Tuning a nanobody against a cupin barrel

A patch of short strands and glycine-containing loops, dotted with acidic side chains, is the surface this nanobody covers on its target, the Cupin 2 conserved barrel domain protein from Synergistales.

Target: MIVKATEQHKVKREALRGGVGSALFGYVVSPGEGREGSRFQMVARIEIEPGASIGYHAHESDEEIYIILSGEGIYNDNGIETRVRPGDTAIAFRGESHGIRNAGDDTLVFWAIIAA

Starting binder: QVQLVESGGGLVQAGGSLRLSCTASGYTGVFTAMAWYRQAPGKERELVAAINSLGRTKYADSVKGRFTISRDNTKNTVSLQMDSLKPEDTAVYYCNAKQWKIGSWTKNDFWGQGTQVTVSS

All structures and outcomes here are computed, and none has been checked by experiment. Each trial alters the reference, meaning the best design so far, and only an improvement displaces it. Numbering runs sequentially along each chain, not by an antibody scheme. Replacements are always in the binder, and the residues they touch are the target's.

1. Binder Val30 has no steady contact, while Gly103 makes a backbone hydrogen bond with target Tyr56. Which way does predicted affinity move with p.Val30Thr and p.Gly103Ile? Downward. Ile103 keeps the bond and adds contact with target Arg17, so the contacts do not explain the decline.

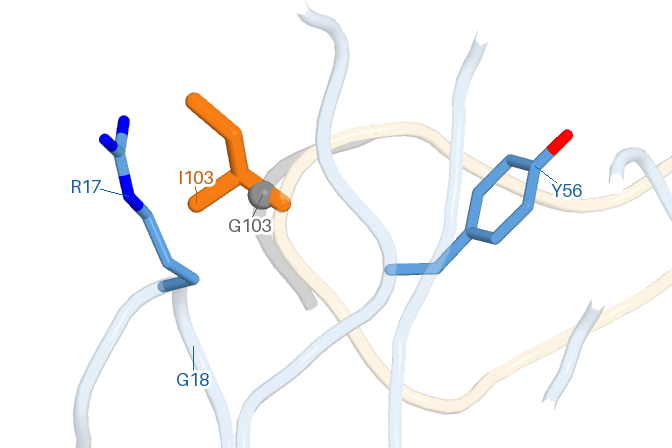
Replacement p.Gly103Ile, old side chain gray and new orange, with target Arg17, Gly18 and Tyr56 in blue. Here and below, any dashes link polar atoms that lie close in one sampled model; only those that persist from model to model count as bonds in the text.

2. Binder Ala50, in CDR2, rests against target Ile80. Does p.Ala50Arg improve predicted binding, or is it a liability? It is a serious liability. No reliable pose emerges, probably because long, charged arginine cannot fit where a methyl group meets a hydrophobic side chain.

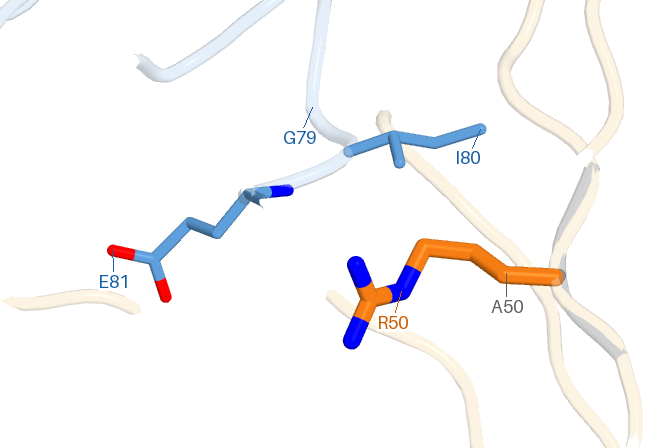
Replacement p.Ala50Arg, overlaid on the reference pose, near target Gly79, Ile80 and Glu81.

3. Binder Trp100, in CDR3, lies across target Tyr56, Asn76, Gly79 and Glu81. Does p.Trp100Glu enhance modelled binding? No, it greatly reduces it. The binder's placement becomes uncertain. Glutamate gives up the broad ring and may repel target Glu81.

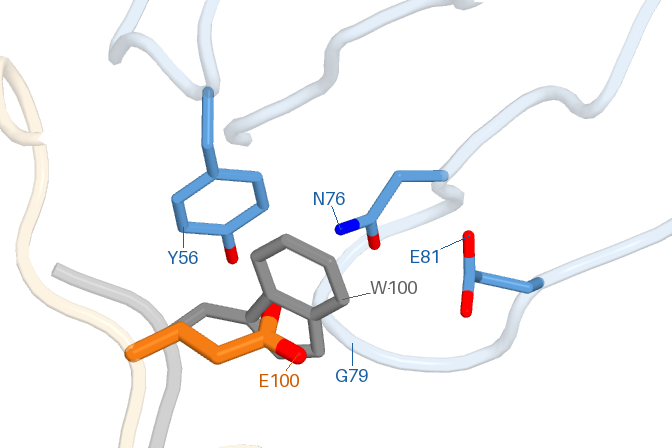
Replacement p.Trp100Glu, overlaid near target Tyr56, Asn76 and Glu81.

4. Binder Ile51 grazes target Ile80, and Arg56 forms salt bridges with target Asp77 and Glu96. With p.Ile51Trp and p.Arg56Asn, is the binder expected to hold on differently? Yes, far more weakly. It has no convincing pose. Losing the positive charge is a plausible cause, though the bulky tryptophan may contribute.

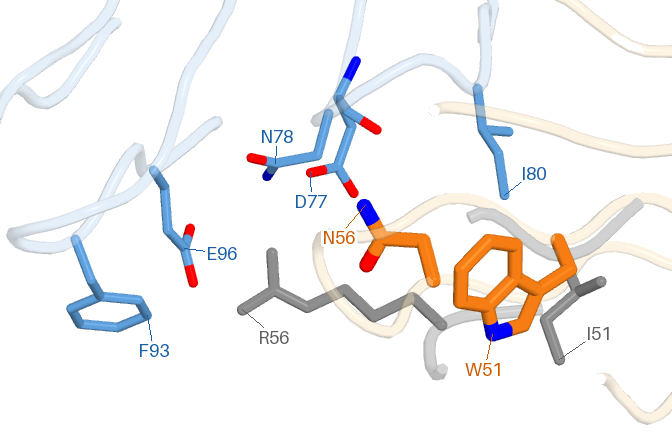
Replacements p.Arg56Asn and p.Ile51Trp, overlaid near target Asp77, Ile80 and Glu96.

5. Binder Asn52 hydrogen-bonds to the backbone of target Asp77, Arg56 pairs with two acids, Ile102 touches target Tyr56 and His57, and Gly103 bonds to that tyrosine's backbone. Are p.Asn52Met, p.Arg56Gln, p.Ile102Ser and p.Gly103Thr a predicted upgrade? No, a steep downgrade. The complex is poorly defined, perhaps because CDR2 loses its polar anchors, but no single replacement can be blamed.

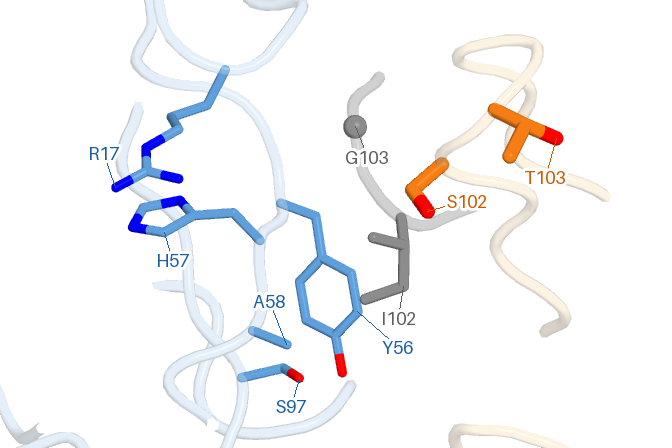
Replacements p.Ile102Ser and p.Gly103Thr, overlaid near target Arg17, Tyr56 and His57.

6. Binder Ala50 and Lys58 meet target Ile80, Ile102 meets Tyr56 and His57, and Trp105 contacts Gly18, Val20, Ile100 and Arg101. Is the effect of p.Ala50Phe, p.Lys58Tyr, p.Ile102Phe and p.Trp105Leu on computed affinity positive, negative or null? Strongly negative. No dependable arrangement appears. Two new rings crowding target Ile80 is one possible explanation.

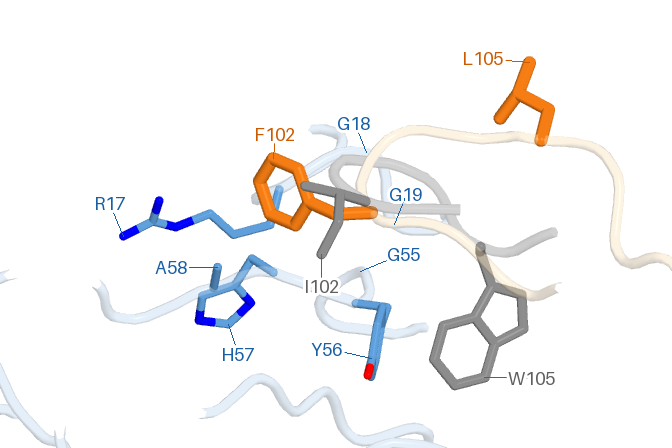
Replacements p.Trp105Leu and p.Ile102Phe, overlaid near target Gly18, Tyr56 and His57.

7. Binder Thr32, in CDR1, sits on target Gly79, while Arg56 bridges Asp77 and Glu96. Where does predicted affinity go with p.Thr32Asn and p.Arg56Lys? Sharply downward. Asn32 only brushes the target, and Lys56 pairs with Asp77 alone. Arginine's forked tip may be needed to reach both acids, although the looser CDR1 contact could also matter.

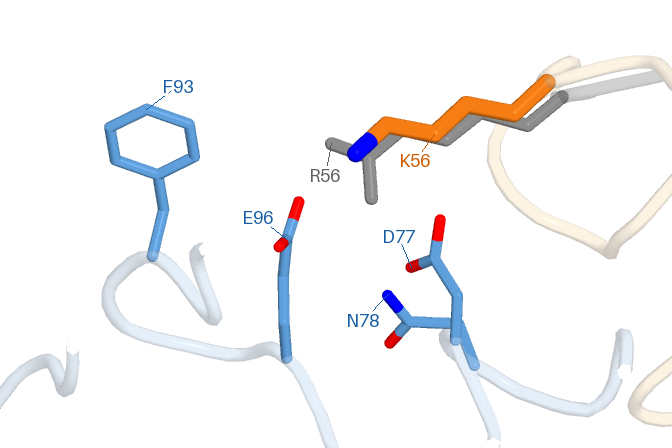
Replacement p.Arg56Lys with target Asp77 and Glu96.

8. Binder Ala33 touches target Gly79, which Trp100 also covers. Do p.Ala33Val and p.Trp100Tyr help modelled binding, or are they a liability? They are a liability. Val33 reaches target Ile80 and Tyr100 hydrogen-bonds to Glu81, but binder Thr32 and Ala50 lose their contacts. The larger valine may prop these neighbours off the surface.

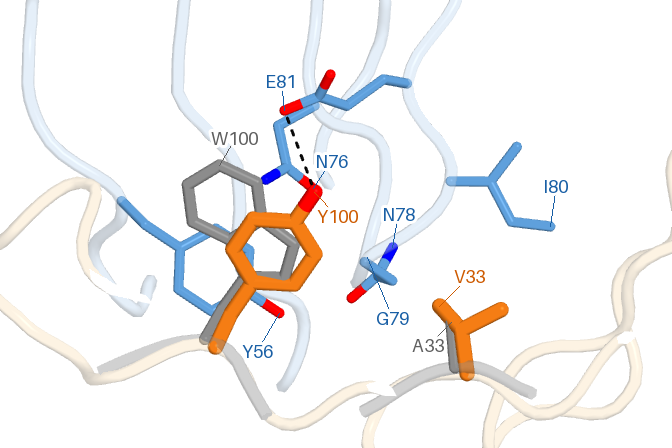
Replacements p.Trp100Tyr and p.Ala33Val with target Gly79, Ile80 and Glu81.

9. Binder Thr32 and Ala33 cover target Gly79, while Lys101 skims target Tyr56 and Gly103 bonds to its backbone. Do p.Thr32Pro, p.Ala33Gly, p.Lys101Ser and p.Gly103Thr enhance predicted binding? No, they reduce it severely. The pose is unresolved. Adding proline and shifting glycines changes backbone flexibility and could reshape both loops.

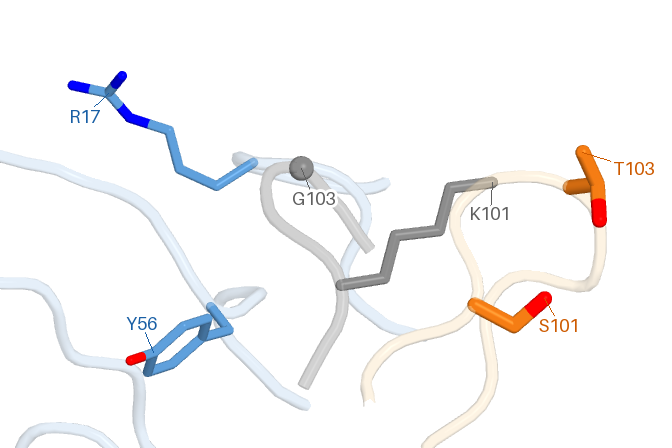
Replacements p.Gly103Thr and p.Lys101Ser, overlaid near target Arg17 and Tyr56.

10. Binder Thr32, Asn52 and, marginally, Ile51 line the target from Asp77 to Ile80, beside the salt bridges of Arg56. Do p.Thr32Ser, p.Ile51Leu, p.Asn52His and p.Arg56Tyr change the expected hold? Yes, it loosens greatly. No trustworthy pose results, possibly because neutral tyrosine cannot balance the two acids.

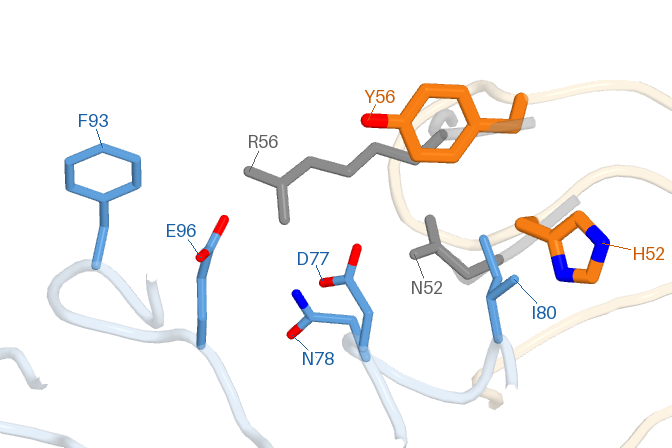
Replacements p.Arg56Tyr and p.Asn52His with target Asp77, Asn78 and Glu96.

11. Binder Thr32 and Ala33 both lie against target Gly79. Are p.Thr32Ile and p.Ala33Ile an upgrade in computed binding? No, a major downgrade. The binder cannot be placed with confidence. Glycine lets a partner approach closely, and two isoleucines probably obstruct that approach.

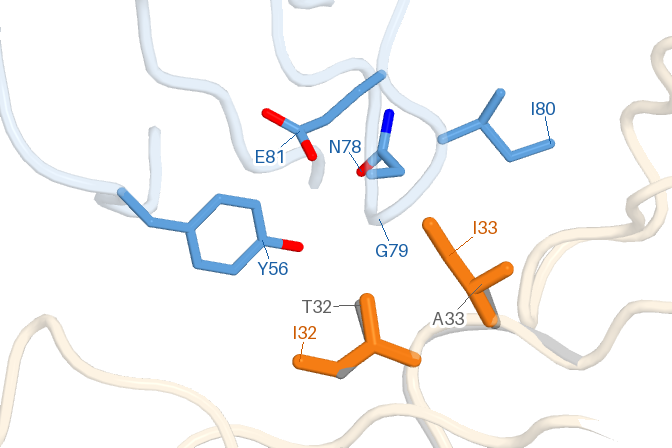
Replacements p.Thr32Ile and p.Ala33Ile, overlaid near target Asn78, Gly79 and Ile80.

12. Binder Trp100 spans target Tyr56, Asn76, Gly79 and Glu81. Is the predicted effect of p.Trp100Tyr alone positive, negative or null? Roughly null, so tryptophan stays. Tyrosine keeps these contacts and hydrogen-bonds to Glu81. Either ring seems adequate, which points to p.Ala33Val as the problem in trial 8.

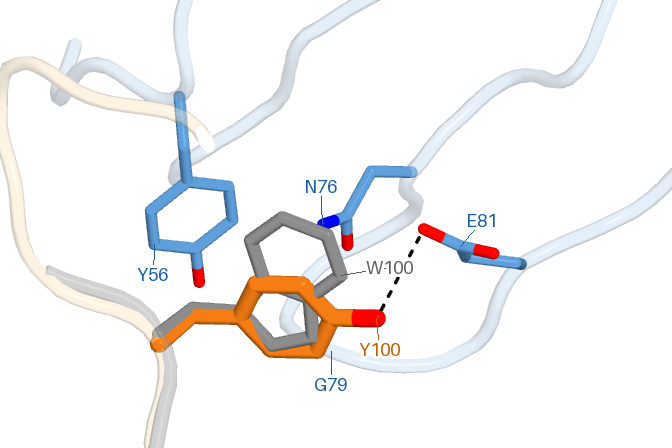
Replacement p.Trp100Tyr with target Tyr56, Asn76, Gly79 and Glu81.

13. Binder Ile102 leans on target Tyr56 and His57. Which way does modelled affinity move with p.Ile102His? Upward, and this becomes the reference. His102 retains both contacts and hydrogen-bonds to target Ser97. Its ring likely suits this spot by offering a flat face and a polar edge.

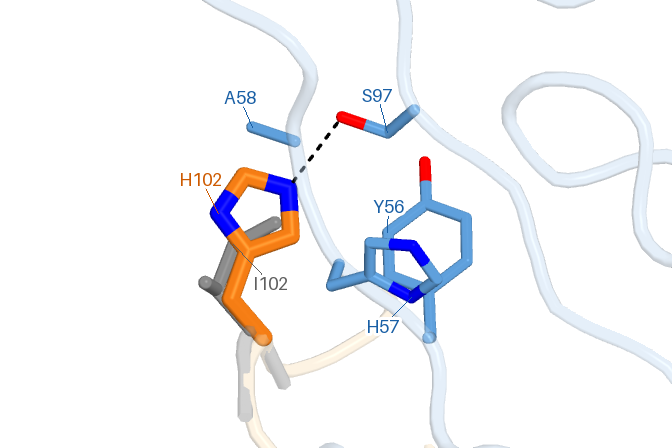
Replacement p.Ile102His with target Tyr56, His57 and Ser97.

14. Binder Leu54 touches target Asn78 and Glu96, and Gly103 bonds to the backbone of target Tyr56. Do p.Leu54Val and p.Gly103Asp improve predicted binding, or hinder it? They improve it, and both carry forward. Asp103 keeps the bond and adds a salt bridge with target Arg17. Val54 loses Glu96, and binder Trp100 loses Asn76. The charge pair plausibly outweighs these losses, though neither replacement is tested alone.

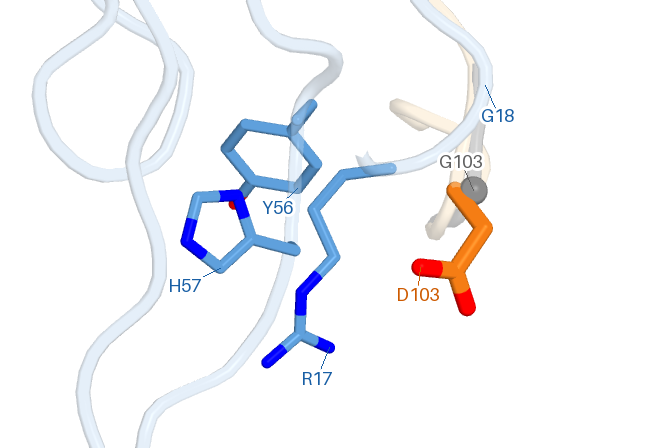
Replacement p.Gly103Asp with target Arg17 and Tyr56.

15. Binder Val54 now touches only target Asn78. Does p.Val54Pro enhance computed binding? Yes, and proline joins the reference. It keeps Asn78 and regains contact with target Glu96, and its ring may also steady the CDR2 loop.

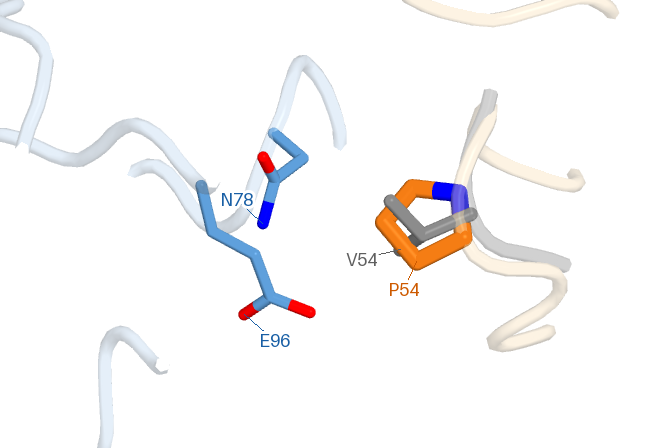
Replacement p.Val54Pro with target Asn78 and Glu96.

16. Binder Thr28 and Asp109 lack steady contacts, Ile51 grazes target Ile80, and Trp105 now lies against target Gly55, Asn76, Gly99, Ile100 and Arg101. With p.Thr28Ser, p.Ile51Ala, p.Trp105Asp and p.Asp109Glu, does the predicted hold differ? Yes, it tightens, and all four are kept. Asp105 hydrogen-bonds to target Ser53, while the other three add no contacts. Binder His102 gains target Ala58, and Trp100 leaves Gly79. CDR3 may settle better without the bulky ring, but the credit cannot be assigned.

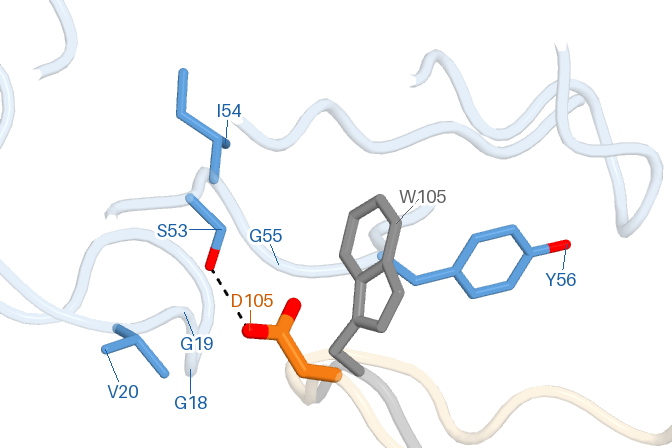
Replacement p.Trp105Asp with target Val20, Ser53 and Gly55.

17. Binder Ala33 meets target Gly79, and Trp100 covers Tyr56, Asn76 and Glu81. Are p.Ala33Thr and p.Trp100Val a predicted upgrade? No, a large downgrade. Thr33 still touches Gly79, but Val100 reaches only Tyr56, binder Thr32 loses Asn78 and Gly79, and His102 loses Ala58. Extra bulk at 33 and too little at 100 may both hurt.

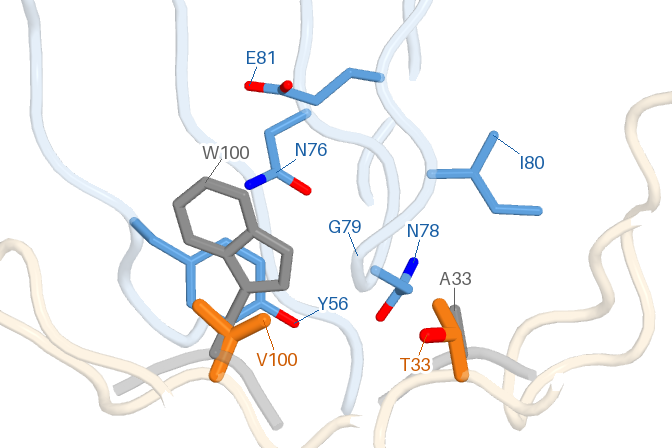
Replacements p.Trp100Val and p.Ala33Thr with target Tyr56, Gly79 and Glu81.

18. Binder Asn52 bonds to target Asp77, Pro54 touches Asn78 and Glu96, Lys98 skims Gly79, and Trp100 covers Tyr56, Asn76 and Glu81. Is the effect of p.Asn52Ile, p.Pro54Thr, p.Lys98Tyr and p.Trp100Ile on modelled affinity positive, negative or null? Heavily negative. No clear pose remains, perhaps because a hydrogen-bonding amide and an aromatic ring disappear together.

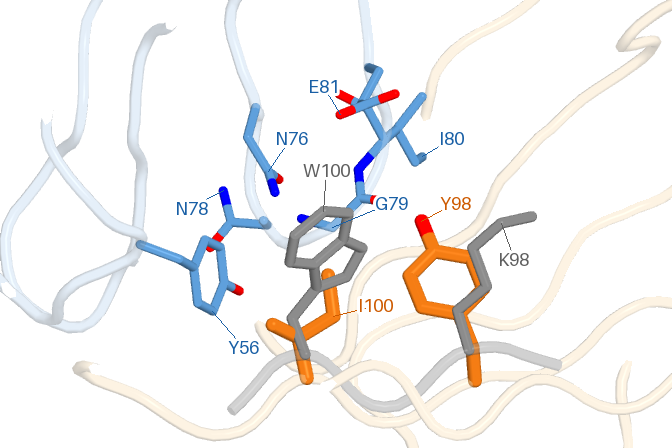
Replacements p.Trp100Ile and p.Lys98Tyr with target Tyr56, Gly79 and Glu81.

The best design is the reference from trial 16, predicted to bind far better than the start, with a confidently modelled interface. It carries p.Thr28Ser, p.Ile51Ala, p.Leu54Pro, p.Ile102His, p.Gly103Asp, p.Trp105Asp and p.Asp109Glu.

Final binder: QVQLVESGGGLVQAGGSLRLSCTASGYSGVFTAMAWYRQAPGKERELVAAANSPGRTKYADSVKGRFTISRDNTKNTVSLQMDSLKPEDTAVYYCNAKQWKHDSDTKNEFWGQGTQVTVSS

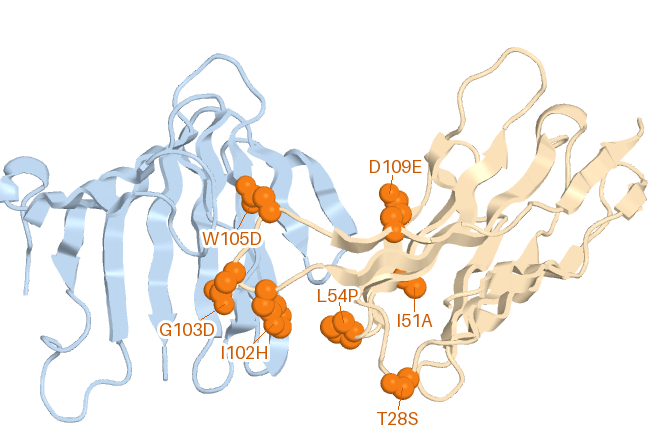
The final complex, target pale blue and binder pale orange, with side chains that differ from the start as orange spheres.

The predictions favor a close fit along target Asp77 to Glu81. On the binder, that means small Thr32, Ala33 and Ala50, compact Pro54, Asn52 and Lys58 bonding to the target's backbone, and Arg56 bridging target Asp77 and Glu96.

In CDR3, they favor an aromatic ring at 100, followed by polar residues: His102 for target Ser97, Asp103 for Arg17 and Asp105 for Ser53, though both aspartates arrive alongside other replacements. The backbones of binder Asp103 and Ser104 tie this loop to target Tyr56. The predictions argue against adding bulk at binder positions 33 or 50, removing the ring at 100 and, on the evidence of combined replacements only, giving up Asn52 or Arg56.